User: How can a binder grip a surface where small nonpolar side chains and loop backbone lie among charges of both signs? The target is a capsid cement protein from Pseudovibrio, possibly a single domain of it.

Target sequence: MQQFGLIKNFTSQGVTAKYRLIAPGTKGGHTKCAALDEKILGTSGVRGAKDGERLDVYLDGIRPVTFGGDVAFGDPLTSDAQGRAIKAEPASGVTIAIGGHAMCTATAGAVGDMHVLPGYITG

Starting design, a helical minibinder: GLEKLLDKLMQKGSPRKIMRALSKILDYQIEKYGESEDEIDKKYGKAANKVVNILYKKGLKDKKAIRKAFNAFVKKFPKEAEKEIKKILKEQLQ

Here is the predicted structure of the unmutated complex.
């Protein structure tokens, strides 16, 4: 049995770096996640994209992501201002999007695995 | 000025728009100066993340902390960037 990752190609809105969390953009494009209450769909791959270029978005699987803060294995992950994954710690009663959960323990700036499983958590 | 624009963004109850402004300011530095995203993160990332952390943990409840952290973030940029930062903030108000 072959296993295939779910990958969809979209037009990048703005500069999107490699290994970032990806959100829907405006006008039917896709953009680097800018944090907080944005929907998170998946990750960019080994290449980024310039504004208007085609961007591969990985929608499932265990994928590398750049961390914007220290994370522990199992932490739910949301985005910082640059689409890097940080531990999701919403305020009480606040619902935020997550891209999935950390599959490693890592420090800020490292690239490591996240289980891509978009969802929401409430503090 | 910048403070009035930020105050308007906080008055509209829009933490997402403040986050978007941070992202666009960082993207401007990448595009204008040709620095890598990693270099921009090393220079400006901690200051940006202070704003992000306040917004995640307190929302808009602590506007003084948001203003202080945002002003500290903006101060890390050269003065000629102020015009573009104002433009970005105005765009988020629309």
């Amino acid at each position: 049995m072959q296993q295939f990752g779910l990958i969809k190609n979209f037009t990048s809105q703005g500069v999107t770096a490699k290994y970032r969390l990806i959100a829907p953009g405006t006008k039917g494009g896709h953009t680097k996640c800018a944090a907080l209450d944005e929907k998170i769909l998946g990750t960019s791959g080994v290449r980024g994209a310039k504004d208007g270029e085609r961007l591969d978005v990985y929608l499932d699987g265990i994928r590398p992501v750049t961390f914007g803060g220290d994370v522990a294995f199992g932490d739910p992950l949301t985005s910082d201002a640059q689409g890097r994954a940080i531990k999701a710690e919403p305020a009480s009663g606040v619902t935020i999007a997550i891209g999935g959960h950390a599959m490693c323990t890592a420090t800020a700036g490292a690239v490591g695995d996240m289980h891509v499983l978009p969802g929401y958590i409430t503090g | 000025g910048l403070e009035k624009l930020l105050d308007k963004l906080m008055q509209k109850g829009s933490p997402r728009k403040i986050m978007r402004a941070l992202s666009k300011i960082l993207d401007y530095q990448i595009e204008k100066y040709g620095e890598s995203e990693d270099e921009i993160d090393k220079k400006y990332g901690k200051a940006a993340n202070k704003v992000v952390n306040i917004l995640y943990k307190k929302g808009l409840k602590d506007k003084k902390a948001i203003r202080k952290a945002f002003n500290a973030f903006v101060k890390k940029f050269p003065k000629e960037a102020e015009k573009e930062i104002k433009k970005i903030l105005k765009e988020q108000l629309q």

Reply: It must cover the nonpolar patches while finding partners for the polar groups it buries. Here the binder's second and third helices face the target. All structures and outcomes discussed are computed, and none is measured in an assay.

User: What happens with L2S, P15A, A48Y and Q92E together?

Reply: Of these binder residues, only Pro15 has a steady contact, against target Leu36. By the model, this design is less likely to bind than the start. It has no reliable placement on the target, and the blame cannot be assigned to any one substitution.

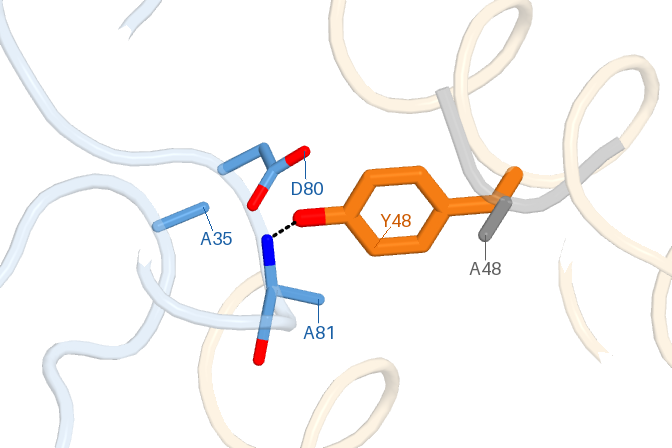
A48Y near target Ala35, Asp80 and Ala81, with the old side chain gray, the new one orange and target residues blue. Here and below, any dashes link polar atoms that lie close in one sampled model; only those that persist from model to model count as bonds in the text.

User: What about S23Y?

Reply: Ser23, on helix 2, hydrogen-bonds to the backbone of target Ala81. Tyrosine makes binding less likely in the model, with no dependable pose. A serine reaching the target's backbone probably leaves little room for a ring.

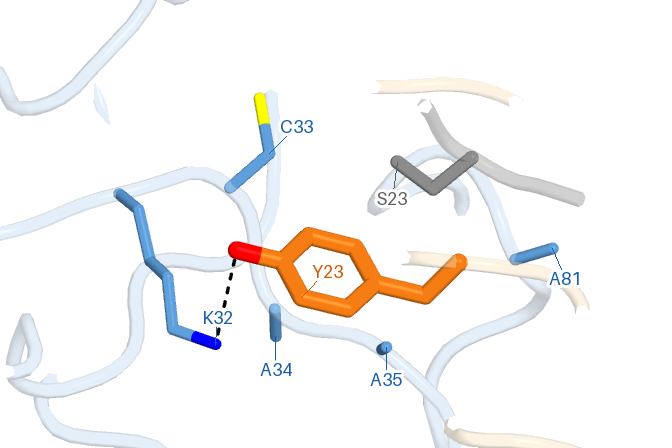
S23Y with target Lys32, Ala34, Ala35 and Ala81.

User: And Y56F?

Reply: Tyr56, on helix 3, nestles among target Ala35, Leu36, Thr78, Ile86 and Ile96. It hydrogen-bonds to Thr78 and the backbones of Leu36 and Ser79, while its own backbone pairs with that of Ala91. The phenylalanine design is less likely to bind, by the model, and finds no settled position. Only the hydroxyl is removed, which suggests that this pocket needs a polar partner as well as a ring.

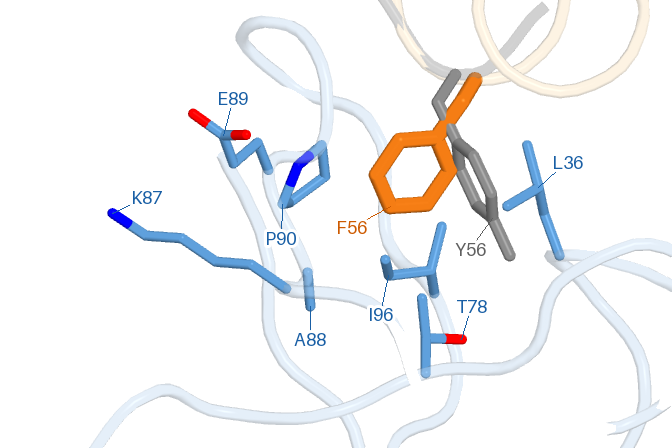
Y56F with target Leu36, Thr78 and Ile96.

User: How does Y56W fare?

Reply: It replaces the same pocket-filling tyrosine. The model again finds binding less likely than for the start, and the placement is uncertain. Tryptophan can donate a hydrogen bond, but its larger ring presumably cannot put the donor where tyrosine does.

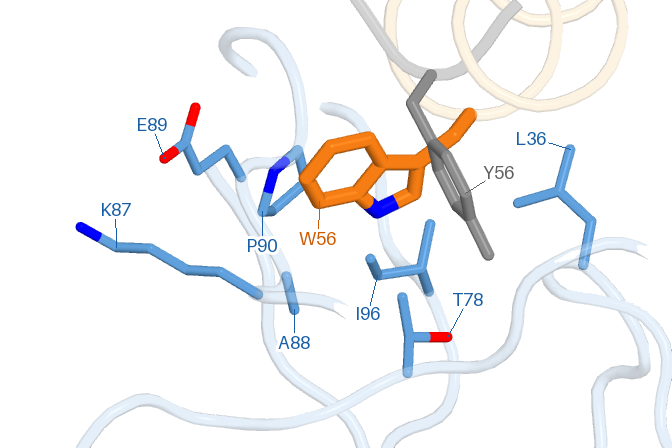
Y56W with target Leu36, Thr78 and Ile96.

User: What do L2S, P15E, E37A and K86E do?

Reply: Binder Leu2 and Lys86 make no lasting contact, and Pro15 rests on target Leu36. Glu37, on helix 3, forms salt bridges with target Arg20 and Lys32 and a backbone hydrogen bond to Arg84. This design is far more likely to bind, by the model, and becomes the best design so far.

Ser2 and Glu86 stay off the target, Glu15 grazes Leu36, and Ala37 only brushes Ala17 and Arg20. Binder Asp41 gains a salt bridge with target Arg20, and binder Asn49 now lies against target Asp80 and hydrogen-bonds to it. Trimming Glu37 may let helix 3 seat differently, but no substitution is isolated.

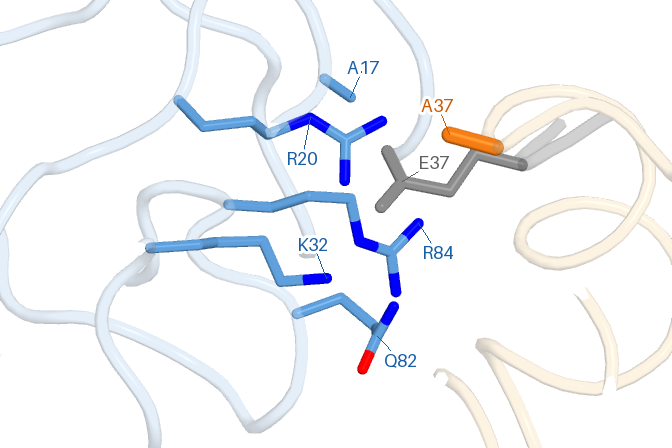
E37A with target Ala17, Arg20, Lys32 and Arg84.

User: Building on that, what about F70W?

Reply: Phe70, on helix 4, has no steady hold on the target. The model rates the tryptophan design more likely to bind, so it is now the best design so far. Trp70 also stays off the target, so any benefit may come from packing within the binder.

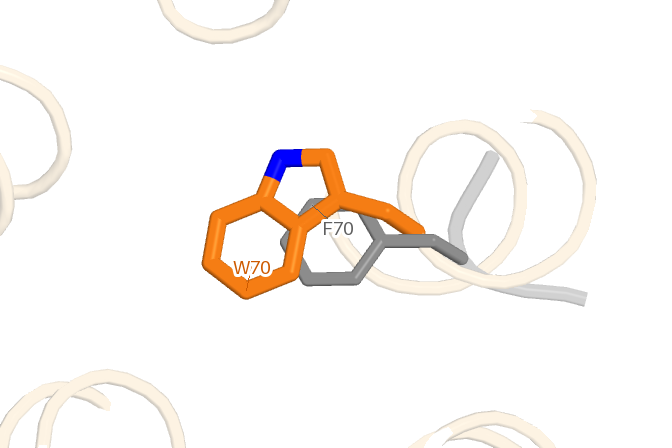
F70W, with no target residue near enough to draw.

User: What comes of L26R, E31D, D41E and Y56M?

Reply: Binder Leu26 leans on target Gln82, Glu31 on Val15, and Asp41 forms salt bridges with target Arg20 and Arg84. Tyr56 fills its pocket. Binding becomes much less likely by the model, and no convincing pose emerges. Methionine lacks both ring and hydroxyl, consistent with the earlier Tyr56 substitutions, though the other changes may contribute.

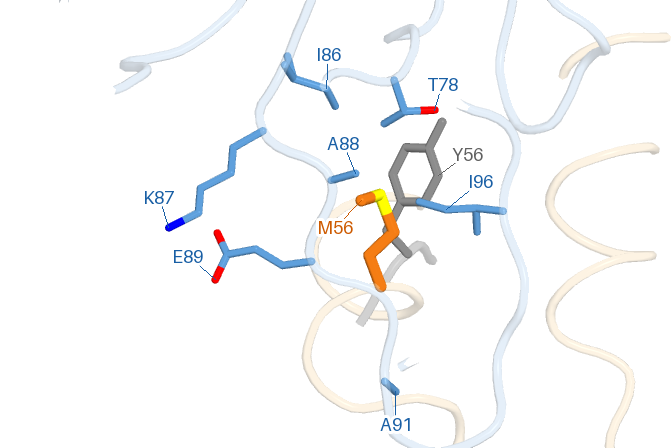
Y56M with target Thr78, Ile86, Ala91 and Ile96.

User: And G13E?

Reply: Gly13 sits in a binder loop with no regular target contact. By the model, the design is about as likely to bind as the best design so far, which is kept. Glu13 finds no partner on the target either, plausibly explaining the indifference.

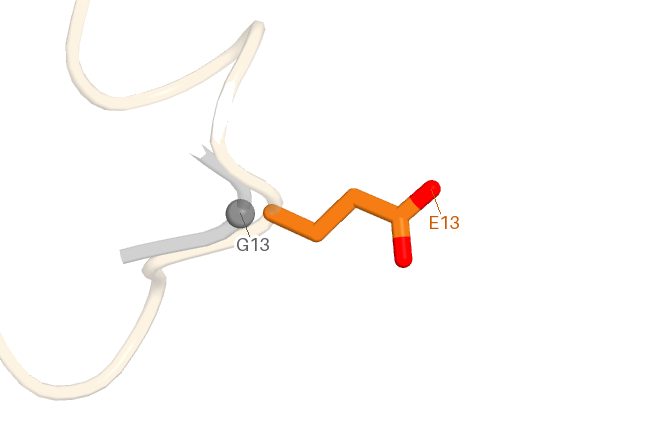
G13E, with no target residue close enough to show.

User: What does V52F do?

Reply: Val52, on helix 3, sits against target Ala35 and Asp80. With phenylalanine, the model makes binding far less likely and cannot place the binder with confidence. Valine probably fills a shallow space where a ring would force the surfaces apart.

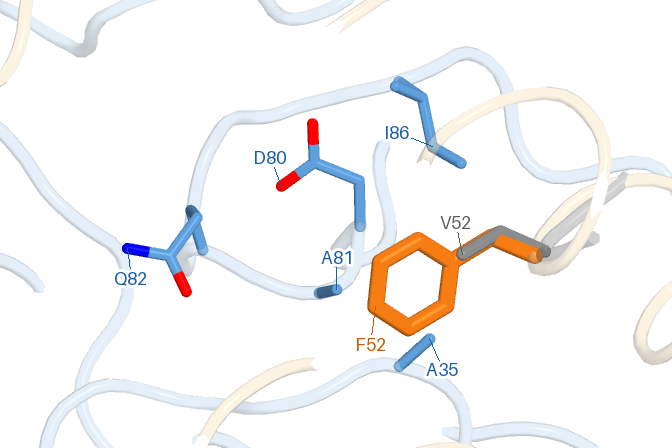
V52F overlaid on the earlier pose, with target Ala35, Asp80 and Ala81.

User: How about R16D, R20V, L22V and L26Y?

Reply: All are on helix 2. Arg16 forms a salt bridge with target Glu38, and binder Arg20 forms one with Asp37 while lying on Ala34. Leu22 touches target Ala81, and Leu26 touches Gln82. This design is much less likely to bind, by the model, and lacks a reliable pose. Removing both arginines and putting an acid beside an acidic loop is a plausible cause, though not separable from the leucine substitutions.

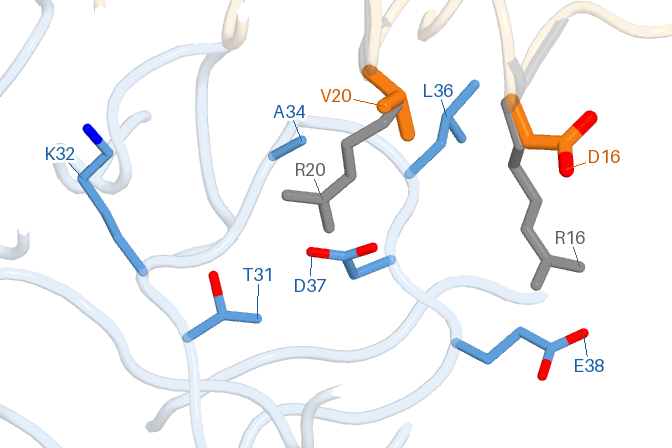
R20V and R16D overlaid on the earlier pose, with target Ala34, Asp37 and Glu38.

User: What about E35F?

Reply: Binder Glu35 lies in a loop and makes no steady target contact. Phenylalanine leaves the design more likely to bind, by the model, and it becomes the best design so far. Phe35 does not engage the target either, so the contacts do not explain the gain.

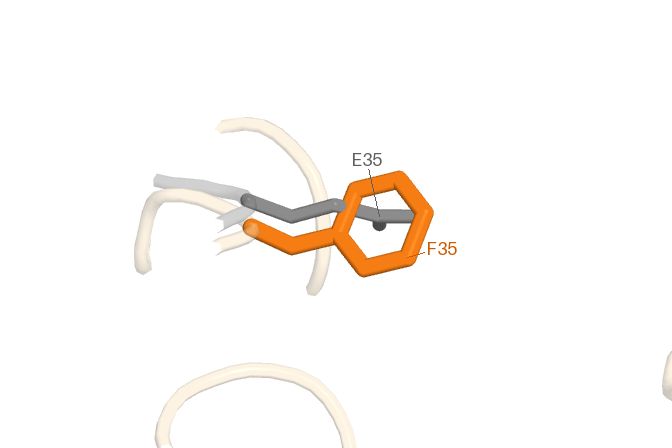
E35F, with no target residue within drawing range.

User: What follows from E15Q, R20M, L22M and I30L?

Reply: Binder Glu15 and Leu22 skim target Leu36 and Ala81, respectively. Binder Arg20 meets Ala34 and Asp37, and Ile30 rests on Val15. The model judges this design far less likely to bind. The binder shifts, none of the new residues holds a steady contact, and Arg16 loses its grip on target Glu38 and the Leu36 backbone. Losing the charge at position 20 may loosen helix 2, but the substitutions act together.

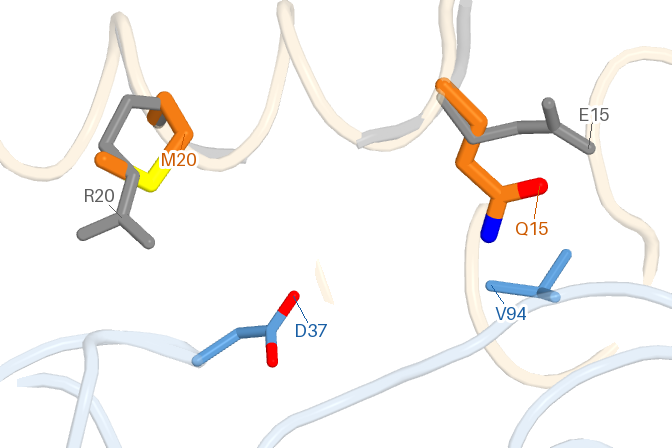
R20M and E15Q with target Asp37 and Val94, the old binder overlaid on the new pose.

User: And I54L?

Reply: Ile54 is on helix 3 but has no steady target contact. By the model, binding is much less likely with leucine. Leu54 also stays off the target, yet the pose moves and binder Arg16 loses its hydrogen bond to the target's Leu36 backbone. The different branching may disturb how the binder's helices pack.

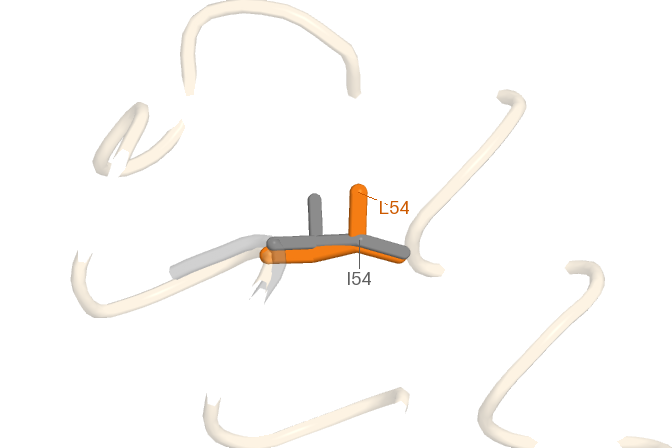
I54L, the old binder overlaid on the new pose, with no target residue near enough to draw.

User: What does E31M give?

Reply: Binder Glu31 lies against target Val15. The methionine design is far less likely to bind, according to the model, and has no trustworthy placement. A nonpolar side chain might seem to suit valine, so that contact does not explain the result.

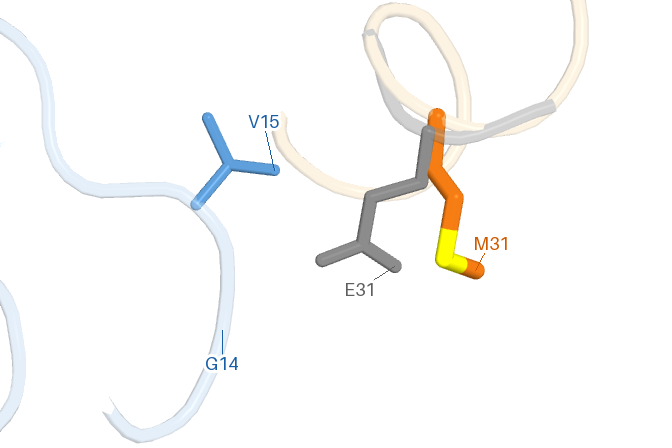
E31M overlaid on the earlier pose, with target Gly14 and Val15.

User: What about R20Y?

Reply: Binder Arg20 covers target Ala34 and pairs with Asp37. Tyrosine makes binding much less likely in the model. Tyr20 only grazes target Lys32 and Glu38. Binder Val52 gains contact with Leu36, but Arg16 loses its bond to the Leu36 backbone, Met19 leaves Ala35, and Asp27 loses its salt bridge with Lys32. As with valine and methionine here, the positive charge is gone, suggesting that it helps hold helix 2 in place.

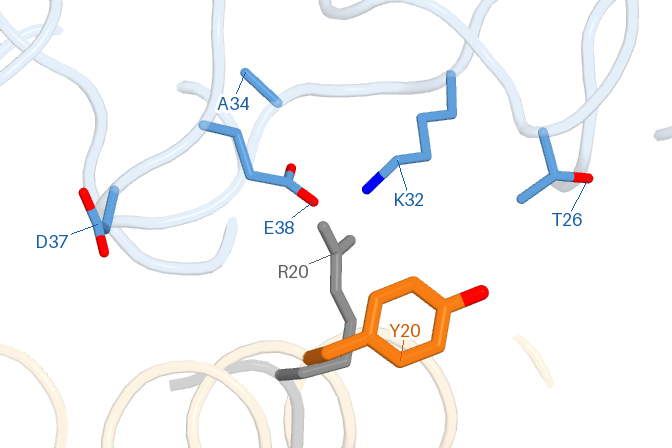
R20Y with target Lys32, Ala34, Asp37 and Glu38.

User: And A37T?

Reply: Binder Ala37 lightly touches target Ala17 and Arg20. By the model, the threonine design is far less likely to bind, and its pose is unresolved. Threonine's branched side chain may crowd this spot or suit the helix less well than alanine.

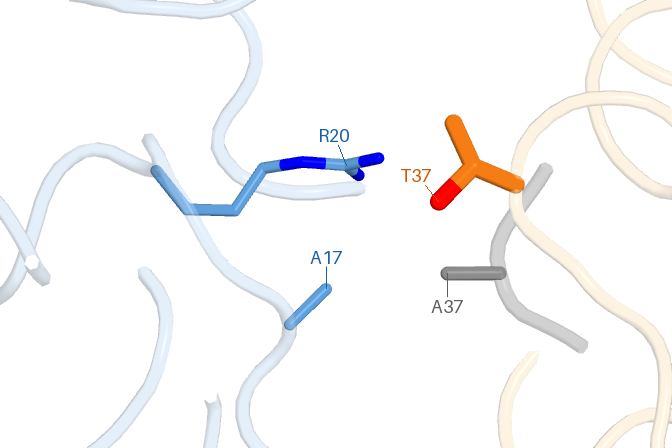
A37T overlaid on the earlier pose, with target Ala17 and Arg20.

User: Which design comes out best, and what does this target want?

Reply: The best carries L2S, P15E, E35F, E37A, F70W and K86E. By the model, it is far more likely to bind than the start, with a confidently predicted interface.

Final sequence: GSEKLLDKLMQKGSERKIMRALSKILDYQIEKYGFSADEIDKKYGKAANKVVNILYKKGLKDKKAIRKAWNAFVKKFPKEAEKEIEKILKEQLQ

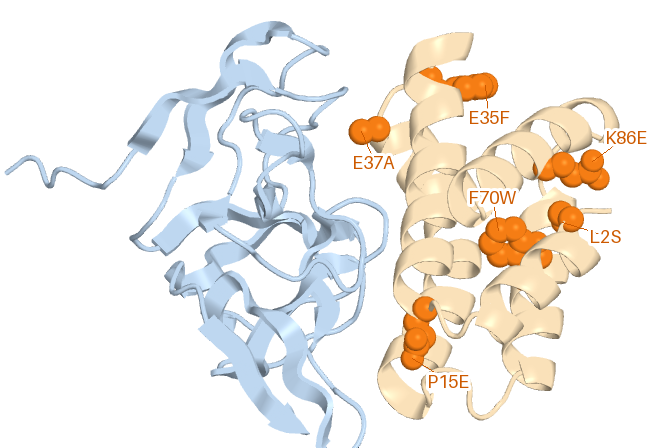
The final complex, with the target pale blue, the binder pale orange and side chains changed from the start as orange spheres.

On helix 3, the predictions favor Tyr56, whose ring and hydroxyl suit the pocket around target Leu36, Thr78 and Ile86, with a compact Val52 nearby and alanine at 37. Binder Asp41 pairs with target Arg20 and Arg84, and Asn49 hydrogen-bonds to Asp80 and the Gly68 backbone, though neither is varied alone.

On helix 2, they favor Arg16 and Arg20 facing target Glu38 and Asp37, a small Ser23 at the Ala81 backbone, and glutamate at 31. Binder Asp27 meets target Lys32, while Met19, Leu26 and Ile30 supply nonpolar packing. Away from the interface, they prefer Phe35, Trp70 and Ile54.

The predictions argue against replacing Tyr56, placing rings at 23 or 52, removing the positive charge at 20, or assuming that a residue without target contacts is free to change.